# Shaping a nanobody against a Streptomyces acyl carrier protein

How do you grip a surface where greasy leucines sit beside acidic side chains and exposed loop backbone? Nonpolar groups favor burial, but covering a polar group costs it its water, and a binder has to balance the two. That was the problem posed by this site on an acyl carrier protein from an unclassified Streptomyces.

Target sequence: MTDLDRSTLLDQLLRYVREELATGVPSDLITADSQLLELGVLDSVRTARLLAHIRTTYGVRVPPVHMTGEHFRTPATITDLILRLGSQTASL

Starting nanobody: QVQLQESGGGLVQAGGSLRLSCAASGSITGILTRGWYRQAPGKQRELVAAITRGDKPIYANSVKGRFTISRDNAANTVYLQMNSLKPEDTAVYYCNVRELVSDLSYTDYWGQGTQVTVSS

Predicted structure:
């Protein structure tokens, strides 16, 4: 479990989204509470890229049941999902 | 299906103002946003301003304080008031409607574009 990791994880996720997913969107518009579909940052392809990034960087596999608009609405909600799923796999 | 008609572009001197309009026709059941993007020669199309269903505006930092997005629901029209224009605002401006298609996907509808040219 990583009590101080939320702010670090959120900062890392914001950097990834700004640098790798946000074509045509100024980076300073993308904050923790920005709605990613509204900004055109996420679509089906970019969501798949984000999932691969989460798996390779944080070792977290997001089950299909959690691939919802609510969970992926903002960088903050994505961060919370990663933390929740990561804590569920606390051993191994 | 949705059709978008832009108007209001033109040539203006730096410091001047223009007002863009975009009338929409057709039916949409899941609007995420309505707004404006722009594209200068050799550059990617970029967000300028958008307004959500809840009338929350979103602005690129380069236009905050100078541009104002608004809408008239009765006329099904979105406006972009552009004040204090700078040469770097020169671009083709495209009206956009973003429609939610599924939980994690959307479709964009685009106007044909209107040229805005700001001379120094």
């Amino acid at each position: 479990m990583t009590d101080l990791d939320r702010s670090t994880l959120l900062d890392q996720l914001l950097r990834y989204v700004r640098e790798e997913l946000a074509t045509g969107v100024p980076s300073d518009l993308i904050t923790a509470d920005s709605q990613l579909l509204e900004l055109g940052v996420l679509d089906s392809v970019r969501t798949a890229r984000l999932l691969a990034h989460i798996r390779t960087t944080y070792g977290v596999r997001v089950p299909p049941v959690h691939m919802t608009g609510e969970h992926f609405r903002t960088p903050a909600t994505i961060t919370d999902l990663i933390l929740r799923l990561g804590s569920q796999t606390a051993s191994l | 299906q949705v059709q978008l008609q832009e108007s209001g572009g033109g040539l203006v001197q730096a410091g001047g103002s223009l007002r863009l309009s975009c009338a929409a026709s057709g039916s949409i059941t899941g609007i995420l946003t309505r707004g404006w993007y722009r594209q200068a020669p050799g550059k990617q199309r970029e967000l300028v301003a958008a307004i959500t269903r809840g009338d929350k505006p979103i602005y690129a930092n380069s236009v905050k304080g100078r541009f104002t997005i608004s809408r008239d629901n009765a006329a099904n029209t979105v406006y972009l008031q552009m004040n204090s224009l700078k040469p770097e605002d020169t671009a083709v401006y495209y009206c956009n409607v973003r429609e939610l298609v599924s939980d994690l996907s959307y479709t964009d509808y685009w106007g044909q574009g209107t040229q805005v040219t700001v001379s120094s």

All structures and outcomes here came from computational prediction of the binding interface, not from measurement. Residues are numbered sequentially along each chain, without an antibody numbering scheme, and every substitution was made in the binder.

1. L104->S changed a CDR3 leucine that rested against the target's M67, T68 and F72. I'd call it a big loser for predicted binding, compared with the start. The variant had no reliable placement on the target, probably because small, polar serine could not cover that largely nonpolar patch.

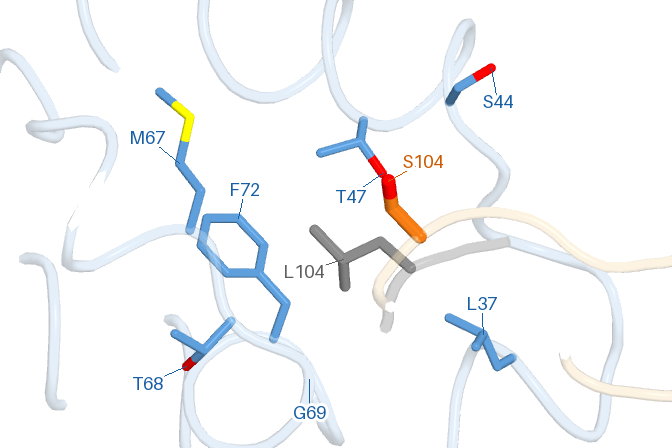
L104->S laid onto the earlier pose near target M67, T68 and F72, with the old side chain gray, the new one orange and target residues blue. The close-ups each come from a single predicted structure, whose polar contacts are dashed; the description keeps to bonds found in a majority of the models.

2. L104->I swapped the same leucine for its branched isomer. Adding it should make binding about the same, so the start stayed in place. Isoleucine kept the target's M67 and T68 but lost F72; similar nonpolar bulk apparently sufficed.

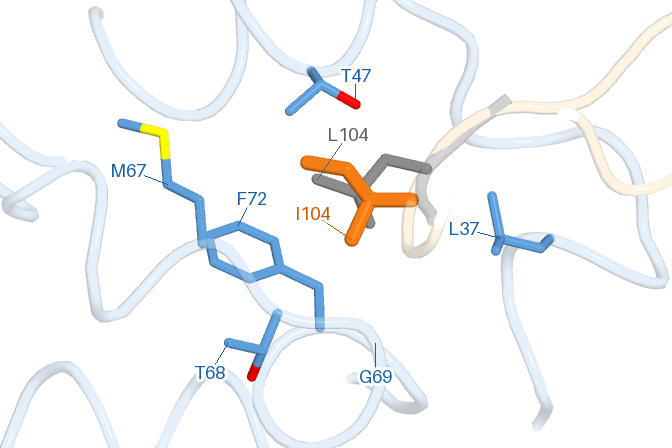
L104->I beside target M67, T68 and F72.

3. T33->Y + Y59->V changed a CDR1 threonine lying against the target's E38 and a CDR2 tyrosine that grazed its L29. Binding-wise, the variant was predicted to be impaired, and was dropped. No trustworthy pose emerged. The new ring may have crowded E38, but either substitution could have been responsible.

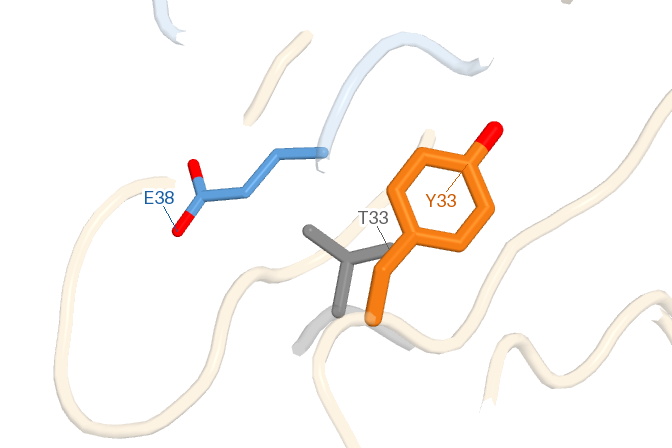
T33->Y beside target E38.

4. Y59->L + R98->S altered that tyrosine again, along with a CDR3 arginine hydrogen-bonded to the backbone of the target's E38. I'd call the pair a heavy loser for modelled binding. The complex became uncertain. Losing arginine's reach and charge is a plausible cause, though the effects were not separated.

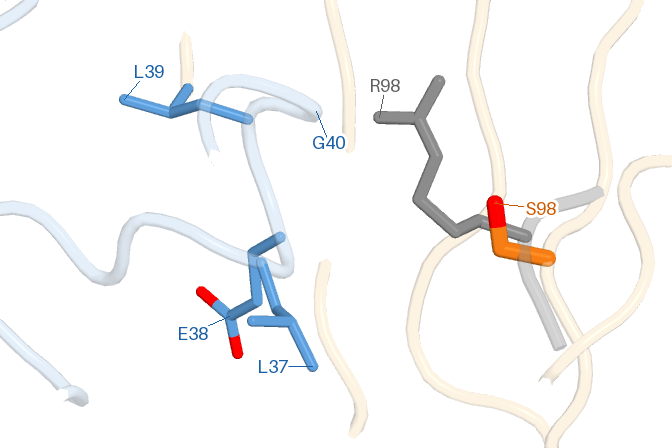
R98->S laid onto the earlier pose, near target L37, E38, L39 and G40.

5. R98->K + S105->G replaced the same arginine and a CDR3 serine that brushed the target's L37. Adding both should leave binding essentially no different, and neither was kept. Lysine only skimmed the target's L37, E38 and G40, glycine stayed near L37, and the binder's L32 gained contact with E38. A long, positive side chain seemed tolerable even without the hydrogen bond.

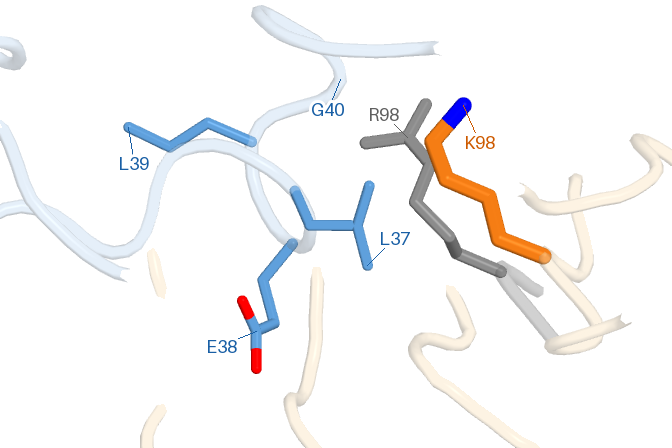
R98->K near target L37, E38, L39 and G40.

6. I58->G + Y106->F changed a CDR2 isoleucine nestled against the target's L29 and L39, and a CDR3 tyrosine that met L37, G40 and D43 while hydrogen-bonding to G40's backbone. Binding-wise, the variant was predicted to be severely impaired, and was discarded. It found no dependable pose. Glycine may have left the target's leucines uncovered or loosened the binder's backbone.

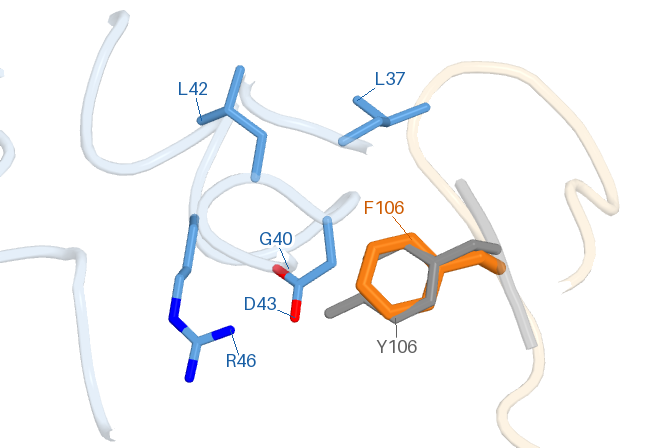
Y106->F laid onto the earlier pose, near target L37, G40 and D43.

7. Y106->F alone removed just that tyrosine's hydroxyl. I'd call it a winner for predicted binding, and it became the best design so far. The ring stayed against the target's L37 and G40 without the hydrogen bond, while the binder's L32 reached E38 and its R53 formed a salt bridge there. The ring apparently mattered more than the hydroxyl, which also points to I58->G as the trouble in design 6.

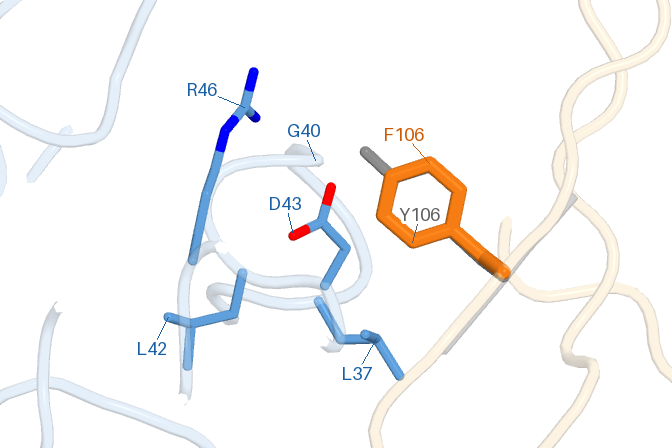
Y106->F beside target L37, G40 and D43.

8. I58->K + Y59->M revisited the isoleucine on the target's L29 and L39 and the tyrosine at the edge of L29. Adding them should make binding tighter, and both were carried forward. Lysine still leaned on L29, while methionine grazed D28 and L29. The binder's T33 now hydrogen-bonded to E38's backbone and its R98 lay against G40, although the R53 salt bridge disappeared. A positive charge may suit this acidic neighborhood, but neither substitution can take sole credit.

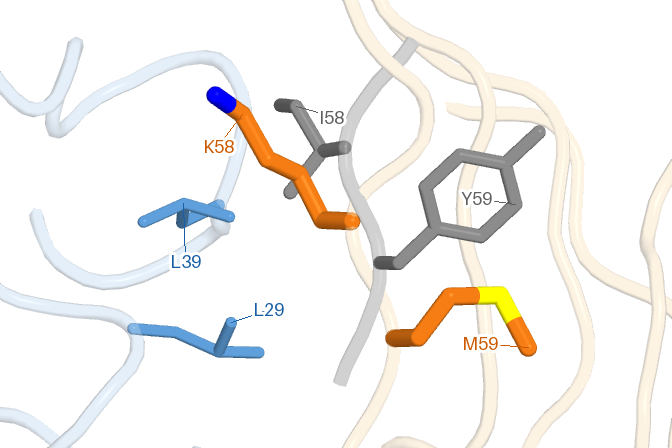
I58->K + Y59->M near target L29 and L39.

9. L104->F + F106->S changed the leucine on the target's M67, T68 and F72, and the ring then lying against G40 and D43. Binding-wise, the variant was computed to be badly impaired relative to design 8, which stayed. The new phenylalanine met the target's T47 and M67 and made a backbone hydrogen bond to T47; serine bonded to L42's backbone. Those bonds may have been poor compensation for the lost ring at 106.

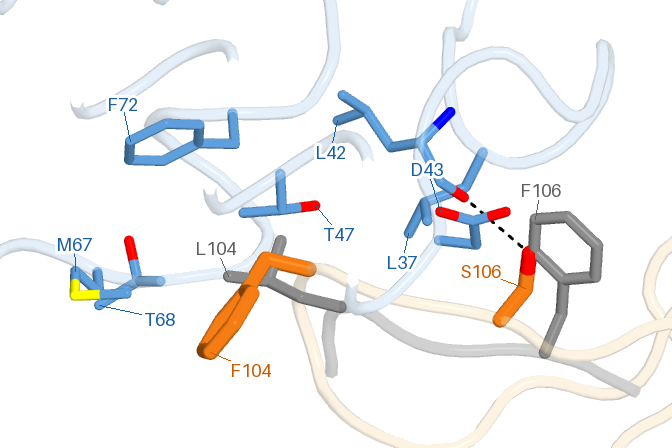
L104->F + F106->S among target L42, D43, T47 and M67.

10. S102->W + S105->T enlarged two CDR3 serines, each in only glancing contact with the target's L37. I'd call the pair a major loser for predicted binding, and it was dropped. No convincing complex formed. Tryptophan's bulk or threonine's branching may have disturbed the loop, but the contacts don't say.

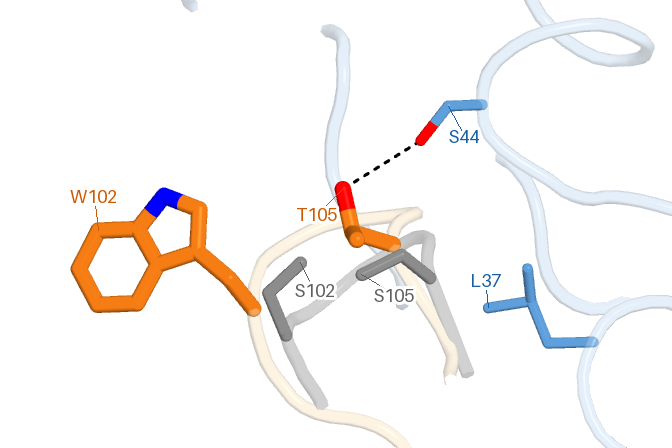
S102->W + S105->T near target L37 and S44.

11. R53->P replaced a CDR2 arginine that by then only brushed the target's E38. Adding it should make binding weaker, so design 8 stood. Proline made no lasting contact, and the binder's T52 lost E38, even as its K58 left L29 for a salt bridge with E38. Proline's rigidity may have reshaped the loop, besides removing a positive charge.

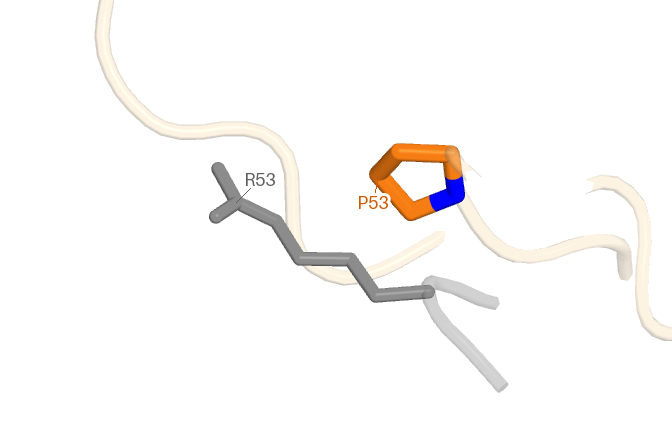
R53->P, with the old binder laid onto the new pose and no target residue close enough to draw.

12. S105->E put an acid in place of the serine grazing the target's L37. Binding-wise, the variant was predicted to be improved, making it the best design so far. Glutamate hydrogen-bonded to both the side chain and backbone of the target's S44, and the binder's L47 took over from K58 against L29. The new bonds apparently outweighed having a like charge close to the target's D43.

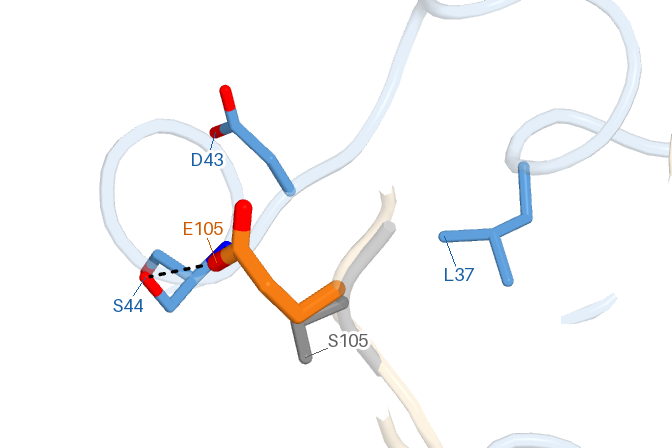
S105->E near target L37, D43 and S44.

13. T52->V swapped the hydroxyl for a methyl on a CDR2 threonine resting against the target's E38. I'd call it a winner for modelled binding, and it was kept. Valine held the same contact, while the binder's R53 regained its salt bridge with E38 and made a backbone hydrogen bond to Q35. Valine may have suited the carbon stem of E38 and helped position its own neighbor.

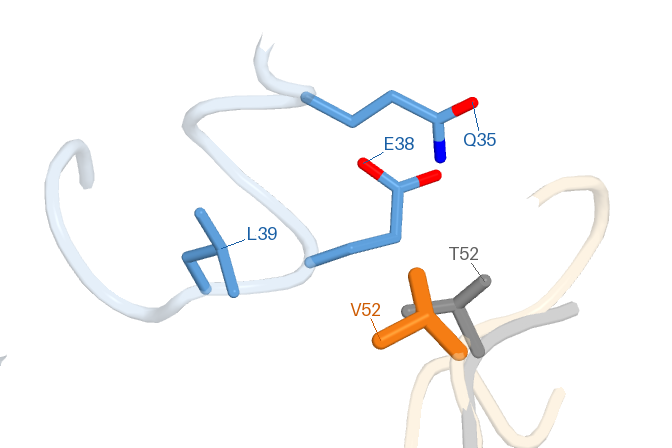
T52->V near target Q35, E38 and L39.

14. T33->A + L104->F changed the threonine against the target's E38 and the leucine then touching M67, T68 and G69, whose backbone bonded to that of S44. Adding the pair should make binding tighter, and both were carried forward. Alanine scarcely reached E38. Phenylalanine kept the backbone bond and spread across T47, M67, T68 and F72, and the binder's E105 was no longer close to D43. The ring probably filled the patch better, though alanine may have contributed. This also suggests that design 9 suffered from F106->S.

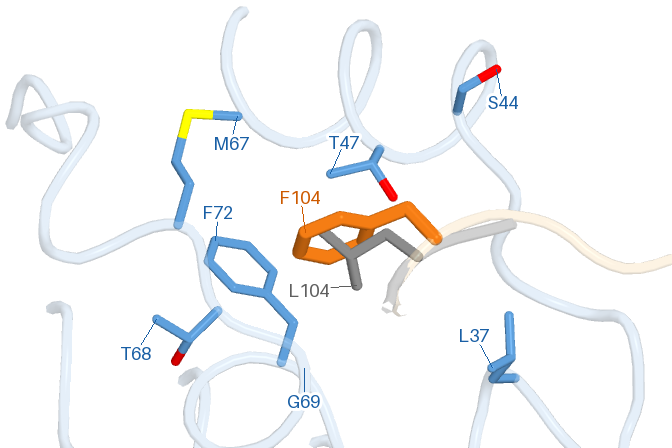
L104->F among target S44, T47, M67, T68 and F72.

15. L32->M + G54->D changed a CDR1 leucine against the target's L37 and E38, and a CDR2 glycine just touching Q35. Binding-wise, the variant was predicted to be sharply impaired, and was set aside. Methionine kept leucine's contacts, while aspartate found no stable partner. The binder's D55 gained a hydrogen bond to Q35, but its R53 lost one, and its R98 let go of L39 and G40. Aspartate may have strained the turn or been repelled by the acidic surface, though it was never tried alone.

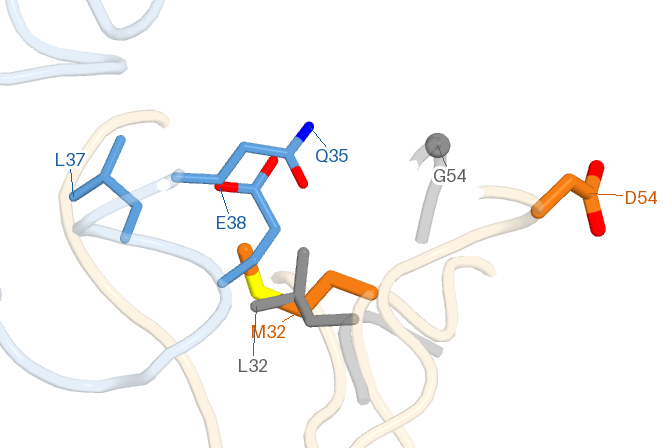
L32->M + G54->D near target Q35, L37 and E38.

16. R98->Y replaced the arginine that now lay against the target's G40 and hydrogen-bonded to the backbone of E38 and L39. I'd call it a big loser for predicted binding, so design 14 stayed. The variant could not be placed reliably. Taken with the serine and lysine variants, this suggests that the spot needs a long, flexible, positive side chain.

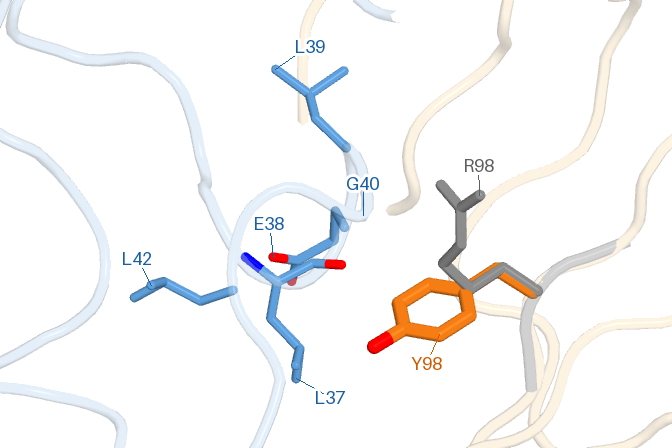
R98->Y laid onto the earlier pose, near target E38, L39 and G40.

17. F104->I removed the ring covering the target's T47, M67, T68 and F72. Adding this substitution should make binding weaker, and it was not kept. Isoleucine held only T68 and lost the backbone bond to S44, while the binder's L47 slipped off L29. Having roughly matched leucine earlier, it fell short of phenylalanine, probably because it covered less of the patch.

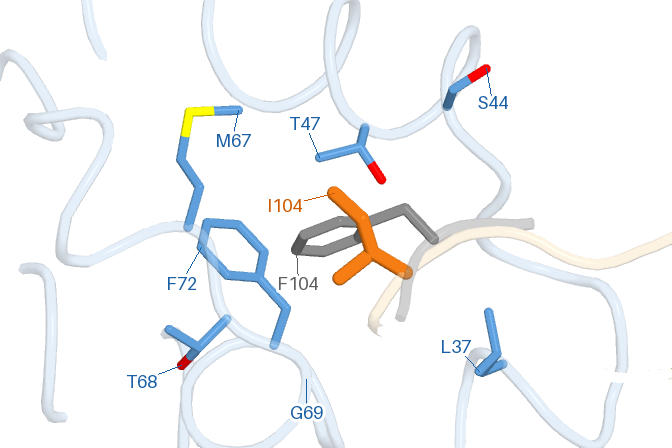
F104->I near target S44, T47, M67, T68 and F72.

The best overall was design 14, carrying T33->A + T52->V + I58->K + Y59->M + L104->F + S105->E + Y106->F. It had a confidently modelled interface and was predicted to bind far better than the start.

Final nanobody: QVQLQESGGGLVQAGGSLRLSCAASGSITGILARGWYRQAPGKQRELVAAIVRGDKPKMANSVKGRFTISRDNAANTVYLQMNSLKPEDTAVYYCNVRELVSDFEFTDYWGQGTQVTVSS

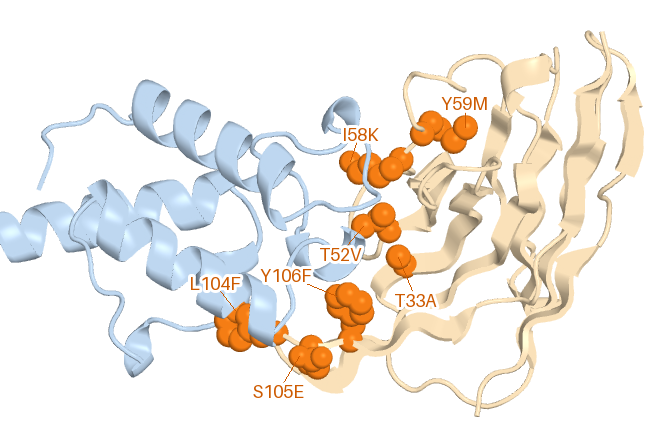
The whole final complex, with the target pale blue, the binder pale orange and side chains that differ from the start as orange spheres.

So what does this target want? In CDR3, the predictions favor phenylalanine at binder position 104 over the target's T47, M67, T68 and F72, and another at 106 against L37, G40 and D43. Between them, they favor a glutamate that accepts hydrogen bonds from S44. Position 98 seems to need a long, positive side chain, with arginine reaching the backbone of the target's E38 and L39.

Around the target's E38, the predictions favor nonpolar contact from the binder's L32 and V52, plus a salt bridge from R53. The framework contributes too, with L47 meeting the target's G24 and L29, and N61 meeting D28. The binder's A33, K58 and M59 are less certain preferences, since each arrived in a pair.

The predictions argue against serine or isoleucine in place of the ring at 104, tyrosine at 98 and proline at 53. On evidence from paired substitutions, they also discourage glycine at 58, serine at 98 or 106 and, more tentatively, aspartate at 54 and large rings at 33 or 102.